# Fitting a minibinder to a Mucilaginibacter transcriptional regulator

A methionine lies at the heart of a largely helical site on this Mucilaginibacter transcriptional regulator, with a phenylalanine and several arginines nearby. The binder, 83 residues long, faces the site with its first two helices and the loop between them. All structures and effects here come from computational prediction, not from measurement.

Target sequence: MSEIKHITDFFGQAQADKRLGRVHLSLCMALSTYWQANHCRMPFRVTRKRLMELARIYSTATYHKCIKEMVAFGYIEYKPNYNYYKGTQVRLLSLN

Starting binder: MEELKKMLKALEFVLEDDFNFDVSYGLLSLGIAALEEYKSSKAEKKVLKRFAKNSKEKSKYEGGIKKDLKVIIKALKEAIESE

A model of the two together, with the target as the first chain:
């Protein structure tokens, strides 16, 4: 499957999901920027601070709520890592 | 075709919500790639040329990012209509 088909399916499903609001969509756009920076490969490493800046999320509570919802609804895998060198890893999921 | 519609909505969201340059640049790149993969157009070639030229000096491109987003949005709409 092409990278474009994967990311357009991801955007399209999120855009159509009435459980997701504007903040979730902003997070999706920010995550796509990380994905591209990682040569369209998965998983990719994020930092909370930078992801919040890109998504314009100003509250840590809001950030974690949105992340939990995106995980629960099957949009992403989000693996915080206690190993300092591995960091937080994210995978964008296809929602068949 | 459906891929172009999904990409169009994503670019419209980023443009209308006035996202920062880094996100706008990323979505512009995705829009160009979608047009190249599913439908080629003359408008995408002009933007691709500017995009490639400015990849080395992004600060010089910042003022043009919204203009190029609008060009690619128009190209996506035209590609969708031609189907």

Each mutant is built on and compared with the current lead, initially the starting binder. Residues belong to the binder unless marked as the target's.

## Mutant 1

Q: What does A10R + D17N do?

A: It is predicted to be very harmful, and no reliable complex emerges. In helix 1, A10 rests against target F11 and M29, while D17 pairs with target R22 and R56. A long, charged arginine may not suit that greasy patch, though neither edit is tested alone.

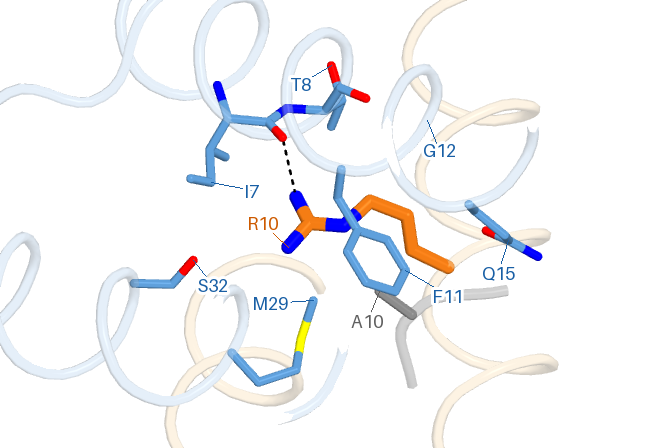
A10R near target F11 and M29, with the old side chain gray, the new one orange and target residues blue, as in all close-ups. Only one of the repeated predictions is pictured each time, with dashes for its possible hydrogen bonds; a bond that most other predictions lack is treated as absent in the text.

## Mutant 2

Q: How does F13Y + G26H fare?

A: Predicted affinity decreases. Y13 adds hydrogen bonds to target R22 and S26, and H26, in helix 2, bonds to target S32, T33 and Q36. However, F19, V23 and L30 each lose packing, which may outweigh the new polar contacts.

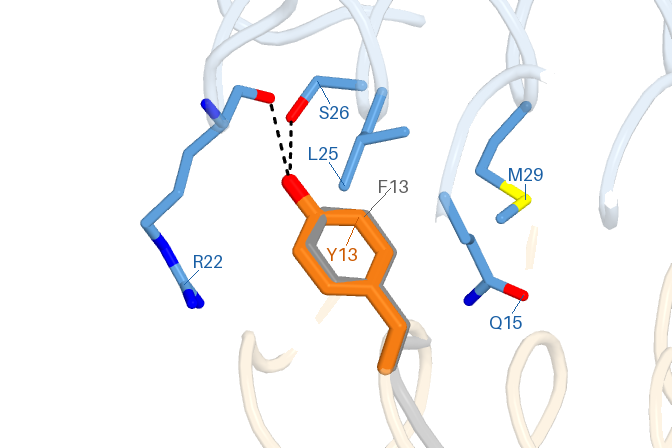
F13Y beside target R22, L25, S26 and M29.

## Mutant 3

Q: What follows from K9N + G26Y?

A: A predicted loss. Position 9 stays peripheral. Y26 trades glycine's backbone hydrogen bond to target Q36 for packing on target S32, T33 and Q36. E3, K6 and A10 each lose a contact, so the ring may shift the binder.

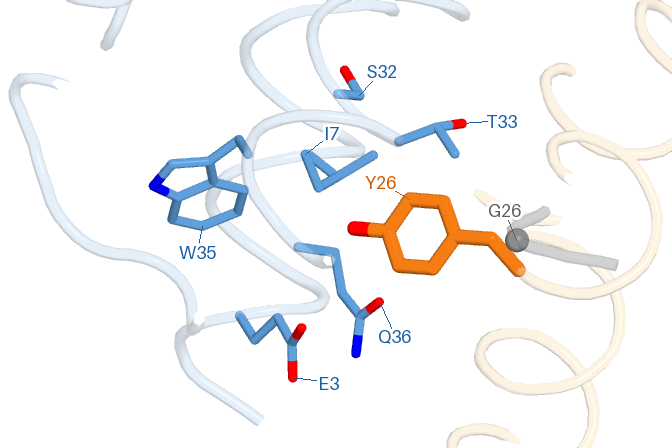
G26Y near target S32, T33 and Q36.

## Mutant 4

Q: What about E3L + M7G?

A: The calculation strongly disfavors it and finds no dependable pose. The edits remove E3's salt bridge to target K5 and M7's packing on target T8. Glycine may also destabilize helix 1.

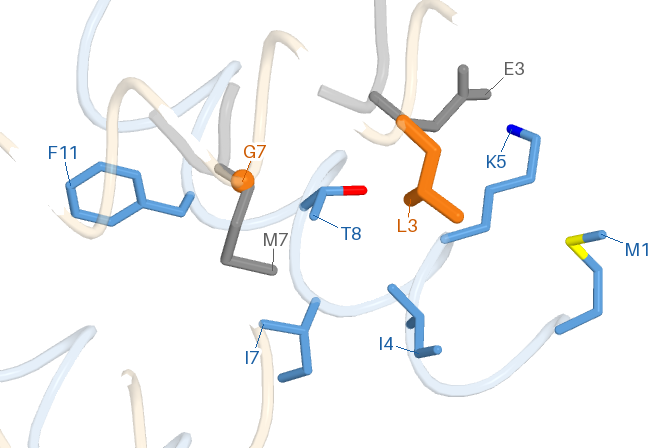
E3L + M7G opposite target I4, K5 and T8.

## Mutant 5

Q: How does E3Q + G26Y compare?

A: It is computed to be unfavorable. Neutral Q3 gives up the salt bridge to target K5. Y26 packs as in mutant 3, and K6 and A10 lose the same contacts, again suggesting that the ring displaces helix 1.

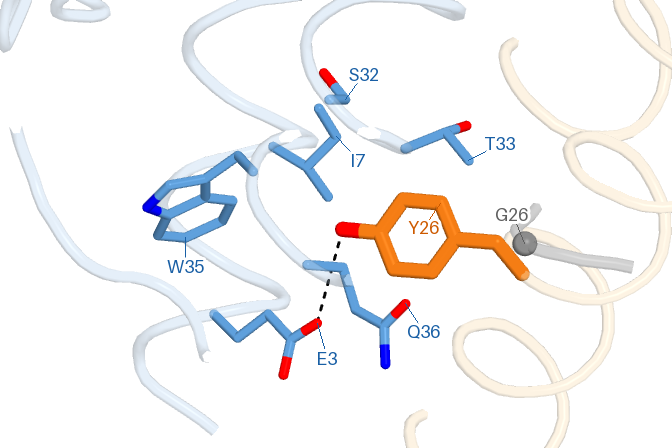
G26Y with target S32, T33, W35 and Q36.

## Mutant 6

Q: What is the effect of F13Y + F19N + V23A + E37Q?

A: A large predicted loss, with no trustworthy binding pose. In the current lead, F13 and V23 touch target M29, loop residue F19 touches target S26 and R56, and E37 touches target I4. Making the central side chains smaller or more polar plausibly erodes the hydrophobic core.

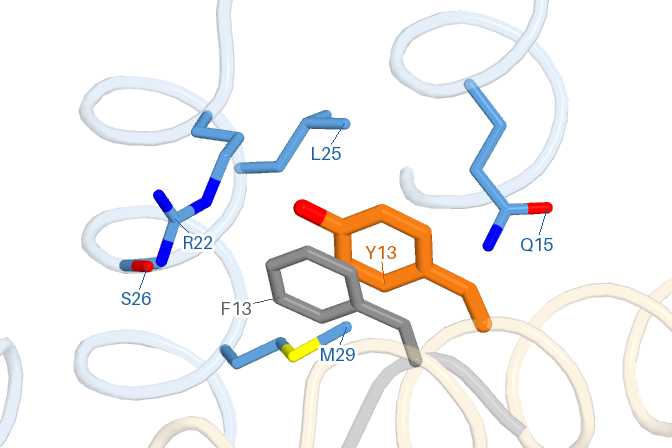
F13Y near target R22, L25 and M29.

## Mutant 7

Q: What does K6N + A10M + D22E + G26S do?

A: It is predicted to be helpful and becomes the current lead. N6 gives up a salt bridge to target D9 but hydrogen-bonds to the backbone of target T8. M10 extends its packing from target F11 and M29 to T8. E22 keeps the salt bridge to target R50 and reaches target L54. S26 touches target T33 and adds a hydrogen bond to target Q36. Any of these may contribute.

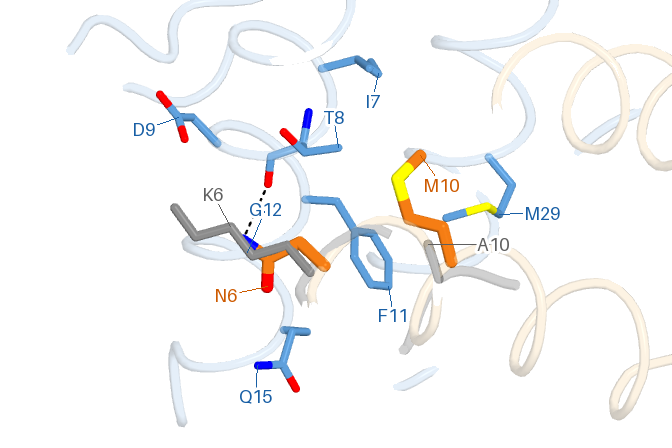
K6N + A10M facing target T8, D9, F11 and M29.

## Mutant 8

Q: How does F19W + L30V + E37L + Y38H fare?

A: Predicted affinity decreases sharply. W19 reaches further, to target A55 and R56, but V30 leaves target Q36 for I4, L37 loses a hydrogen bond to target M1, and H38 makes no lasting contact. M10 also slips off target M29, perhaps reflecting a disturbed core.

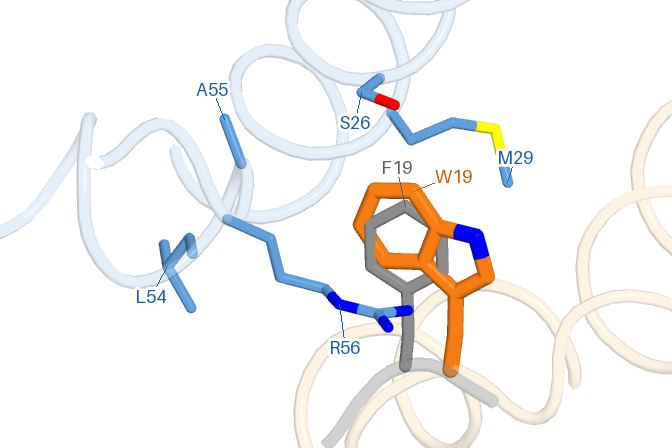
F19W among target S26, M29, A55 and R56.

## Mutant 9

Q: What comes of V14F + L27V?

A: It is disfavored by the calculation. V27 still touches target M29, but the larger F14 only grazes it, and D17 loses its backbone bond to target R56. The original sizes seem to fit better around the methionine.

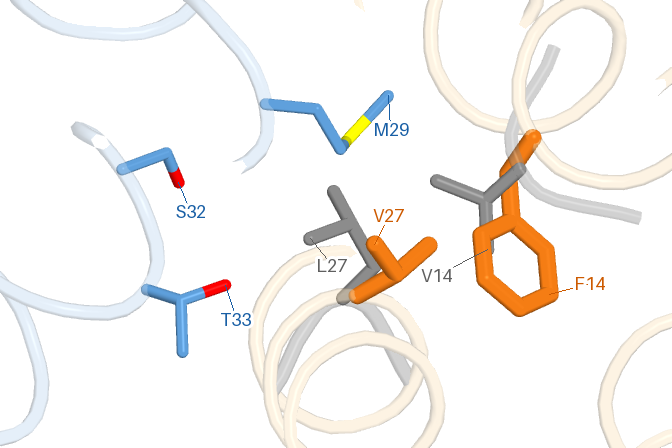
V14F + L27V near target M29, S32 and T33.

## Mutant 10

Q: What about M7W + E37L?

A: It is predicted to be harmless, with no real gain, so the current lead stays. W7 hydrogen-bonds to target T8 and packs on target F11, while L37 moves from target M1 to I4. Losing E3's salt bridge to target K5 may offset these contacts.

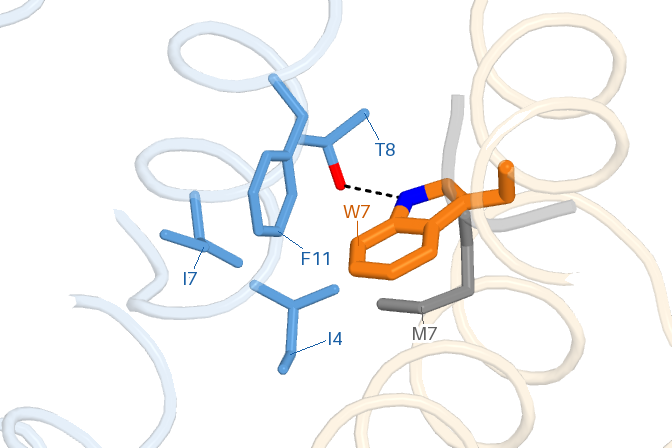
M7W beside target I4, T8 and F11.

## Mutant 11

Q: What does V23Y + Y38T do?

A: It is computed to be very unfavorable. V23 touches target L54, whereas Y23 also reaches target M29 and A30 and forms hydrogen bonds to the target backbone. T38 drops a faint contact, and E3 loses its salt bridge. The contacts explain the drop poorly, but crowding at position 23 is possible.

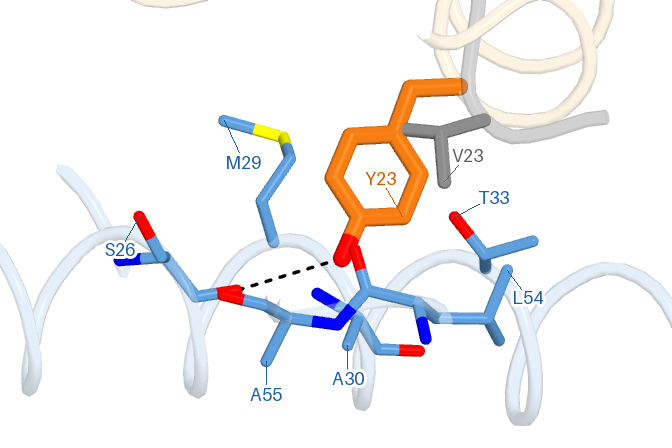
V23Y among target M29, A30, L54 and A55.

## Mutant 12

Q: How does S29Y + A33K compare?

A: Predicted affinity increases, making this the current lead. In helix 2, Y29 replaces a hydrogen bond to target Q36 with packing, and K33 keeps the contact with target I4, presumably through its hydrocarbon stem. L30 also reaches target I4, and E37 bonds to target S2. Fuller coverage of this edge may explain the gain.

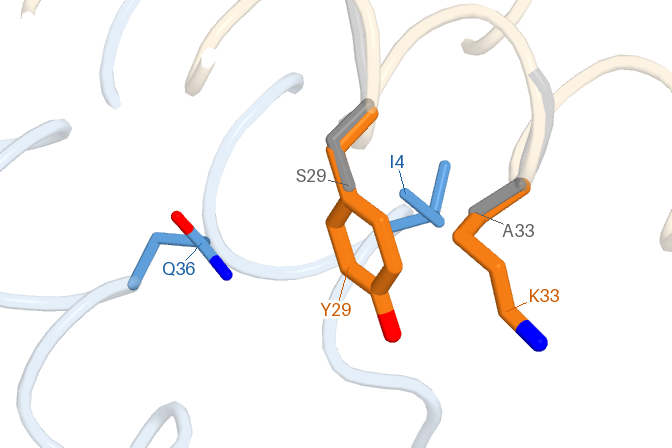
S29Y + A33K next to target I4 and Q36.

## Mutant 13

Q: What follows from K9A + D17N?

A: A predicted gain, and both edits are carried forward. A9 gives up lysine's packing on target Q15, though alanine suits a helix. N17 replaces the salt bridges with a hydrogen bond to target R22 and keeps the backbone bond to target R56. The charge is evidently dispensable here, which points to A10R as the likelier problem in mutant 1.

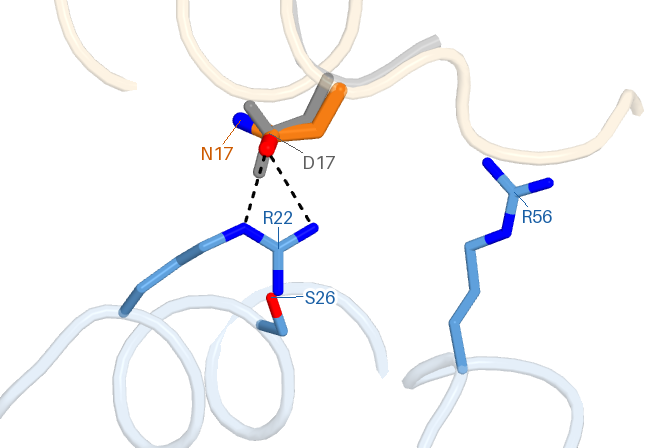
D17N near target R22, S26 and R56.

## Mutant 14

Q: What is the effect of M7A + L11A?

A: It is predicted to be very harmful. A7 hardly reaches target T8, and E3 and S26 lose their bonds to target K5 and Q36, respectively. L11 has no persistent target contact, so trimming it may instead weaken the binder's own fold.

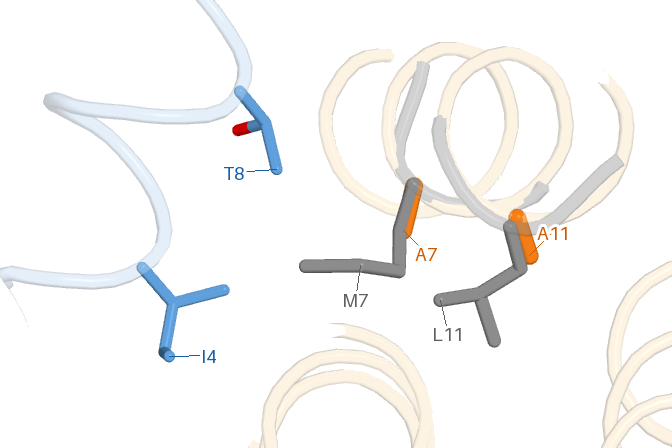
M7A + L11A opposite target I4 and T8.

## Mutant 15

Q: How does F19M + E37Q fare?

A: The calculation disfavors it. M19 keeps target S26 and M29 but misses A55, and Q37 loses the hydrogen bond to target S2. N17's backbone bond to target R56 also goes, so a flexible methionine may brace the loop less well than a ring.

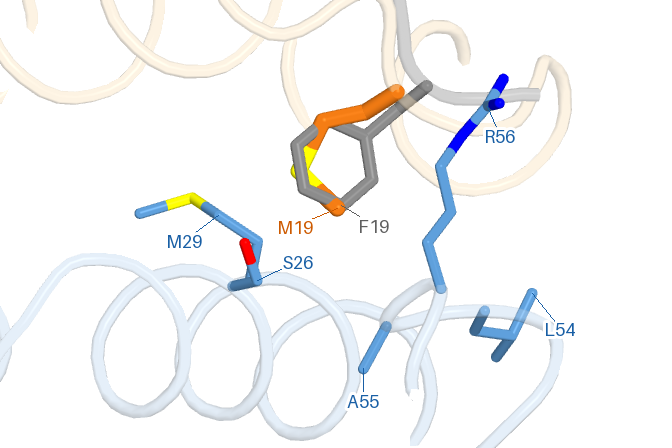
F19M near target S26, M29 and A55.

## Mutant 16

Q: What about N20P + E37Q?

A: Predicted affinity decreases. In the loop, P20 packs on target L54 and R56, where N20 only brushes L54. But Q37 again loses target S2, and E3 loses its salt bridge. E37Q, shared with mutant 15, is a suspect, though never tested alone.

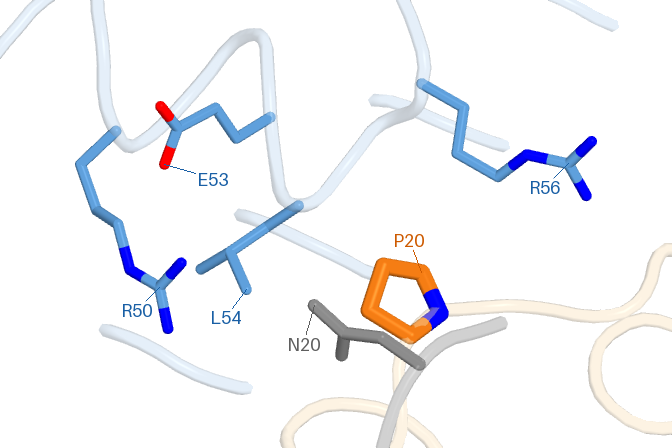
N20P beside target L54 and R56.

## Mutant 17

Q: What does E3M + L48I do?

A: It is computed to be unfavorable. M3 packs on target I4, K5 and T8 and escapes the like charge of target D9, but cannot form the salt bridge to target K5. That pairing may matter more, although position 48, off the interface in helix 3, could affect the fold.

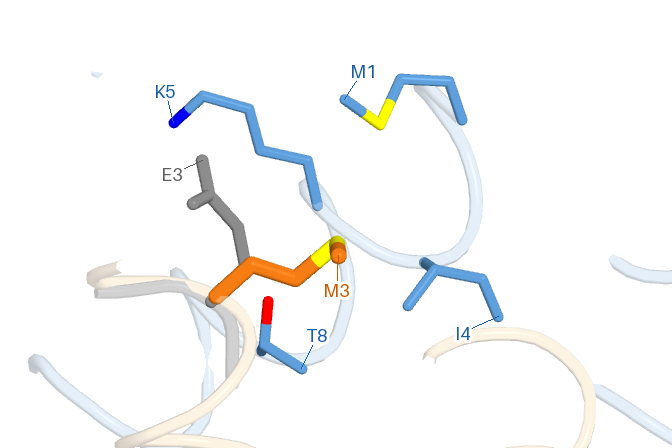
E3M facing target I4, K5 and T8.

## Mutant 18

Q: How does V23M + A34M compare?

A: It brings a large predicted loss. M23 spreads from target L54 onto M29 and A30, while M34 stays marginal. F19 loses target M29, and S26 loses its hydrogen bond to target Q36. As in mutant 11, a larger residue 23 may crowd its neighbors.

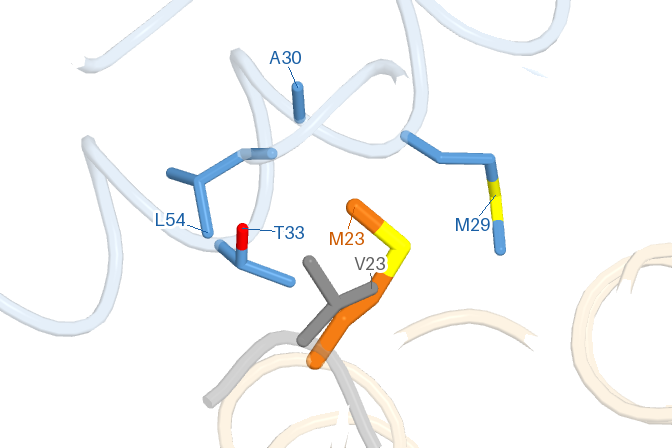
V23M among target M29, A30, T33 and L54.

## Mutant 19

Q: What comes of L27I + A34L?

A: It is predicted to be harmful. I27 still touches target M29 and L34 gains packing on target I4, but E3 and S26 lose their bonds to target K5 and Q36, respectively. Branching near the backbone at position 27, also present in mutant 9, may fit poorly.

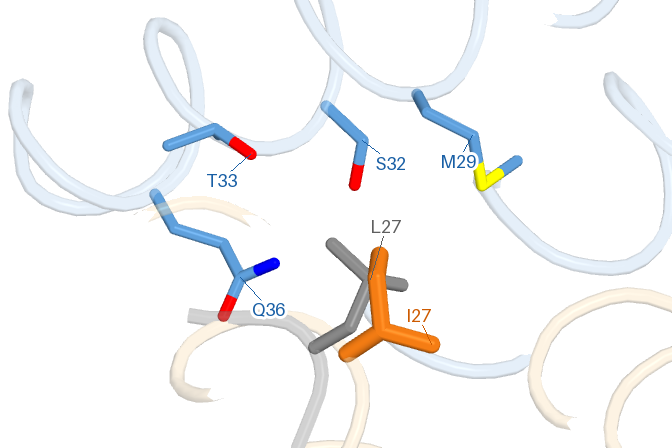
L27I near target M29, T33 and Q36.

## What the target wants

The best design is mutant 13, which carries K6N + K9A + A10M + D17N + D22E + G26S + S29Y + A33K. The calculation strongly favors it over the starting binder and models its interface with confidence.

Final binder: MEELKNMLAMLEFVLENDFNFEVSYSLLYLGIKALEEYKSSKAEKKVLKRFAKNSKEKSKYEGGIKKDLKVIIKALKEAIESE

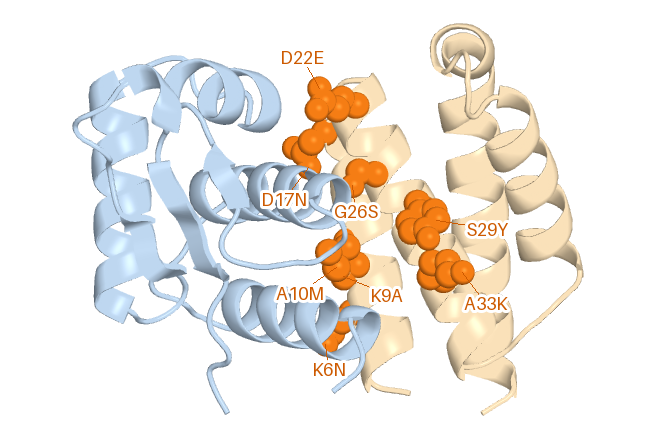
The final complex, with the target pale blue, the binder pale orange and side chains that differ from the start as orange spheres.

The predictions favor a hydrophobic cluster around target M29, made of M10, F13, V14, F19 and L27, with a compact V23 against target L54. At the edge, they favor a substantial side chain at position 7 against target T8, Y29 on target Q36, and L30 and K33 on target I4.

Around this core, they favor acidic E3 and E22 opposite target K5 and R50, and hydrogen bonds from N6, N17, a small S26 and E37 to target T8, R22, Q36 and S2, respectively. The loop region holds target R56 through backbone bonds.

They disfavor mutants with arginine at position 10, rings at 26, extra bulk at 14 or 23, no charge at 3, or very small residues at 7. Because edits always come in groups, these preferences are inferences. Added contacts often accompany a predicted loss, so the calculation appears to reward a new side chain mainly when the surrounding fit survives.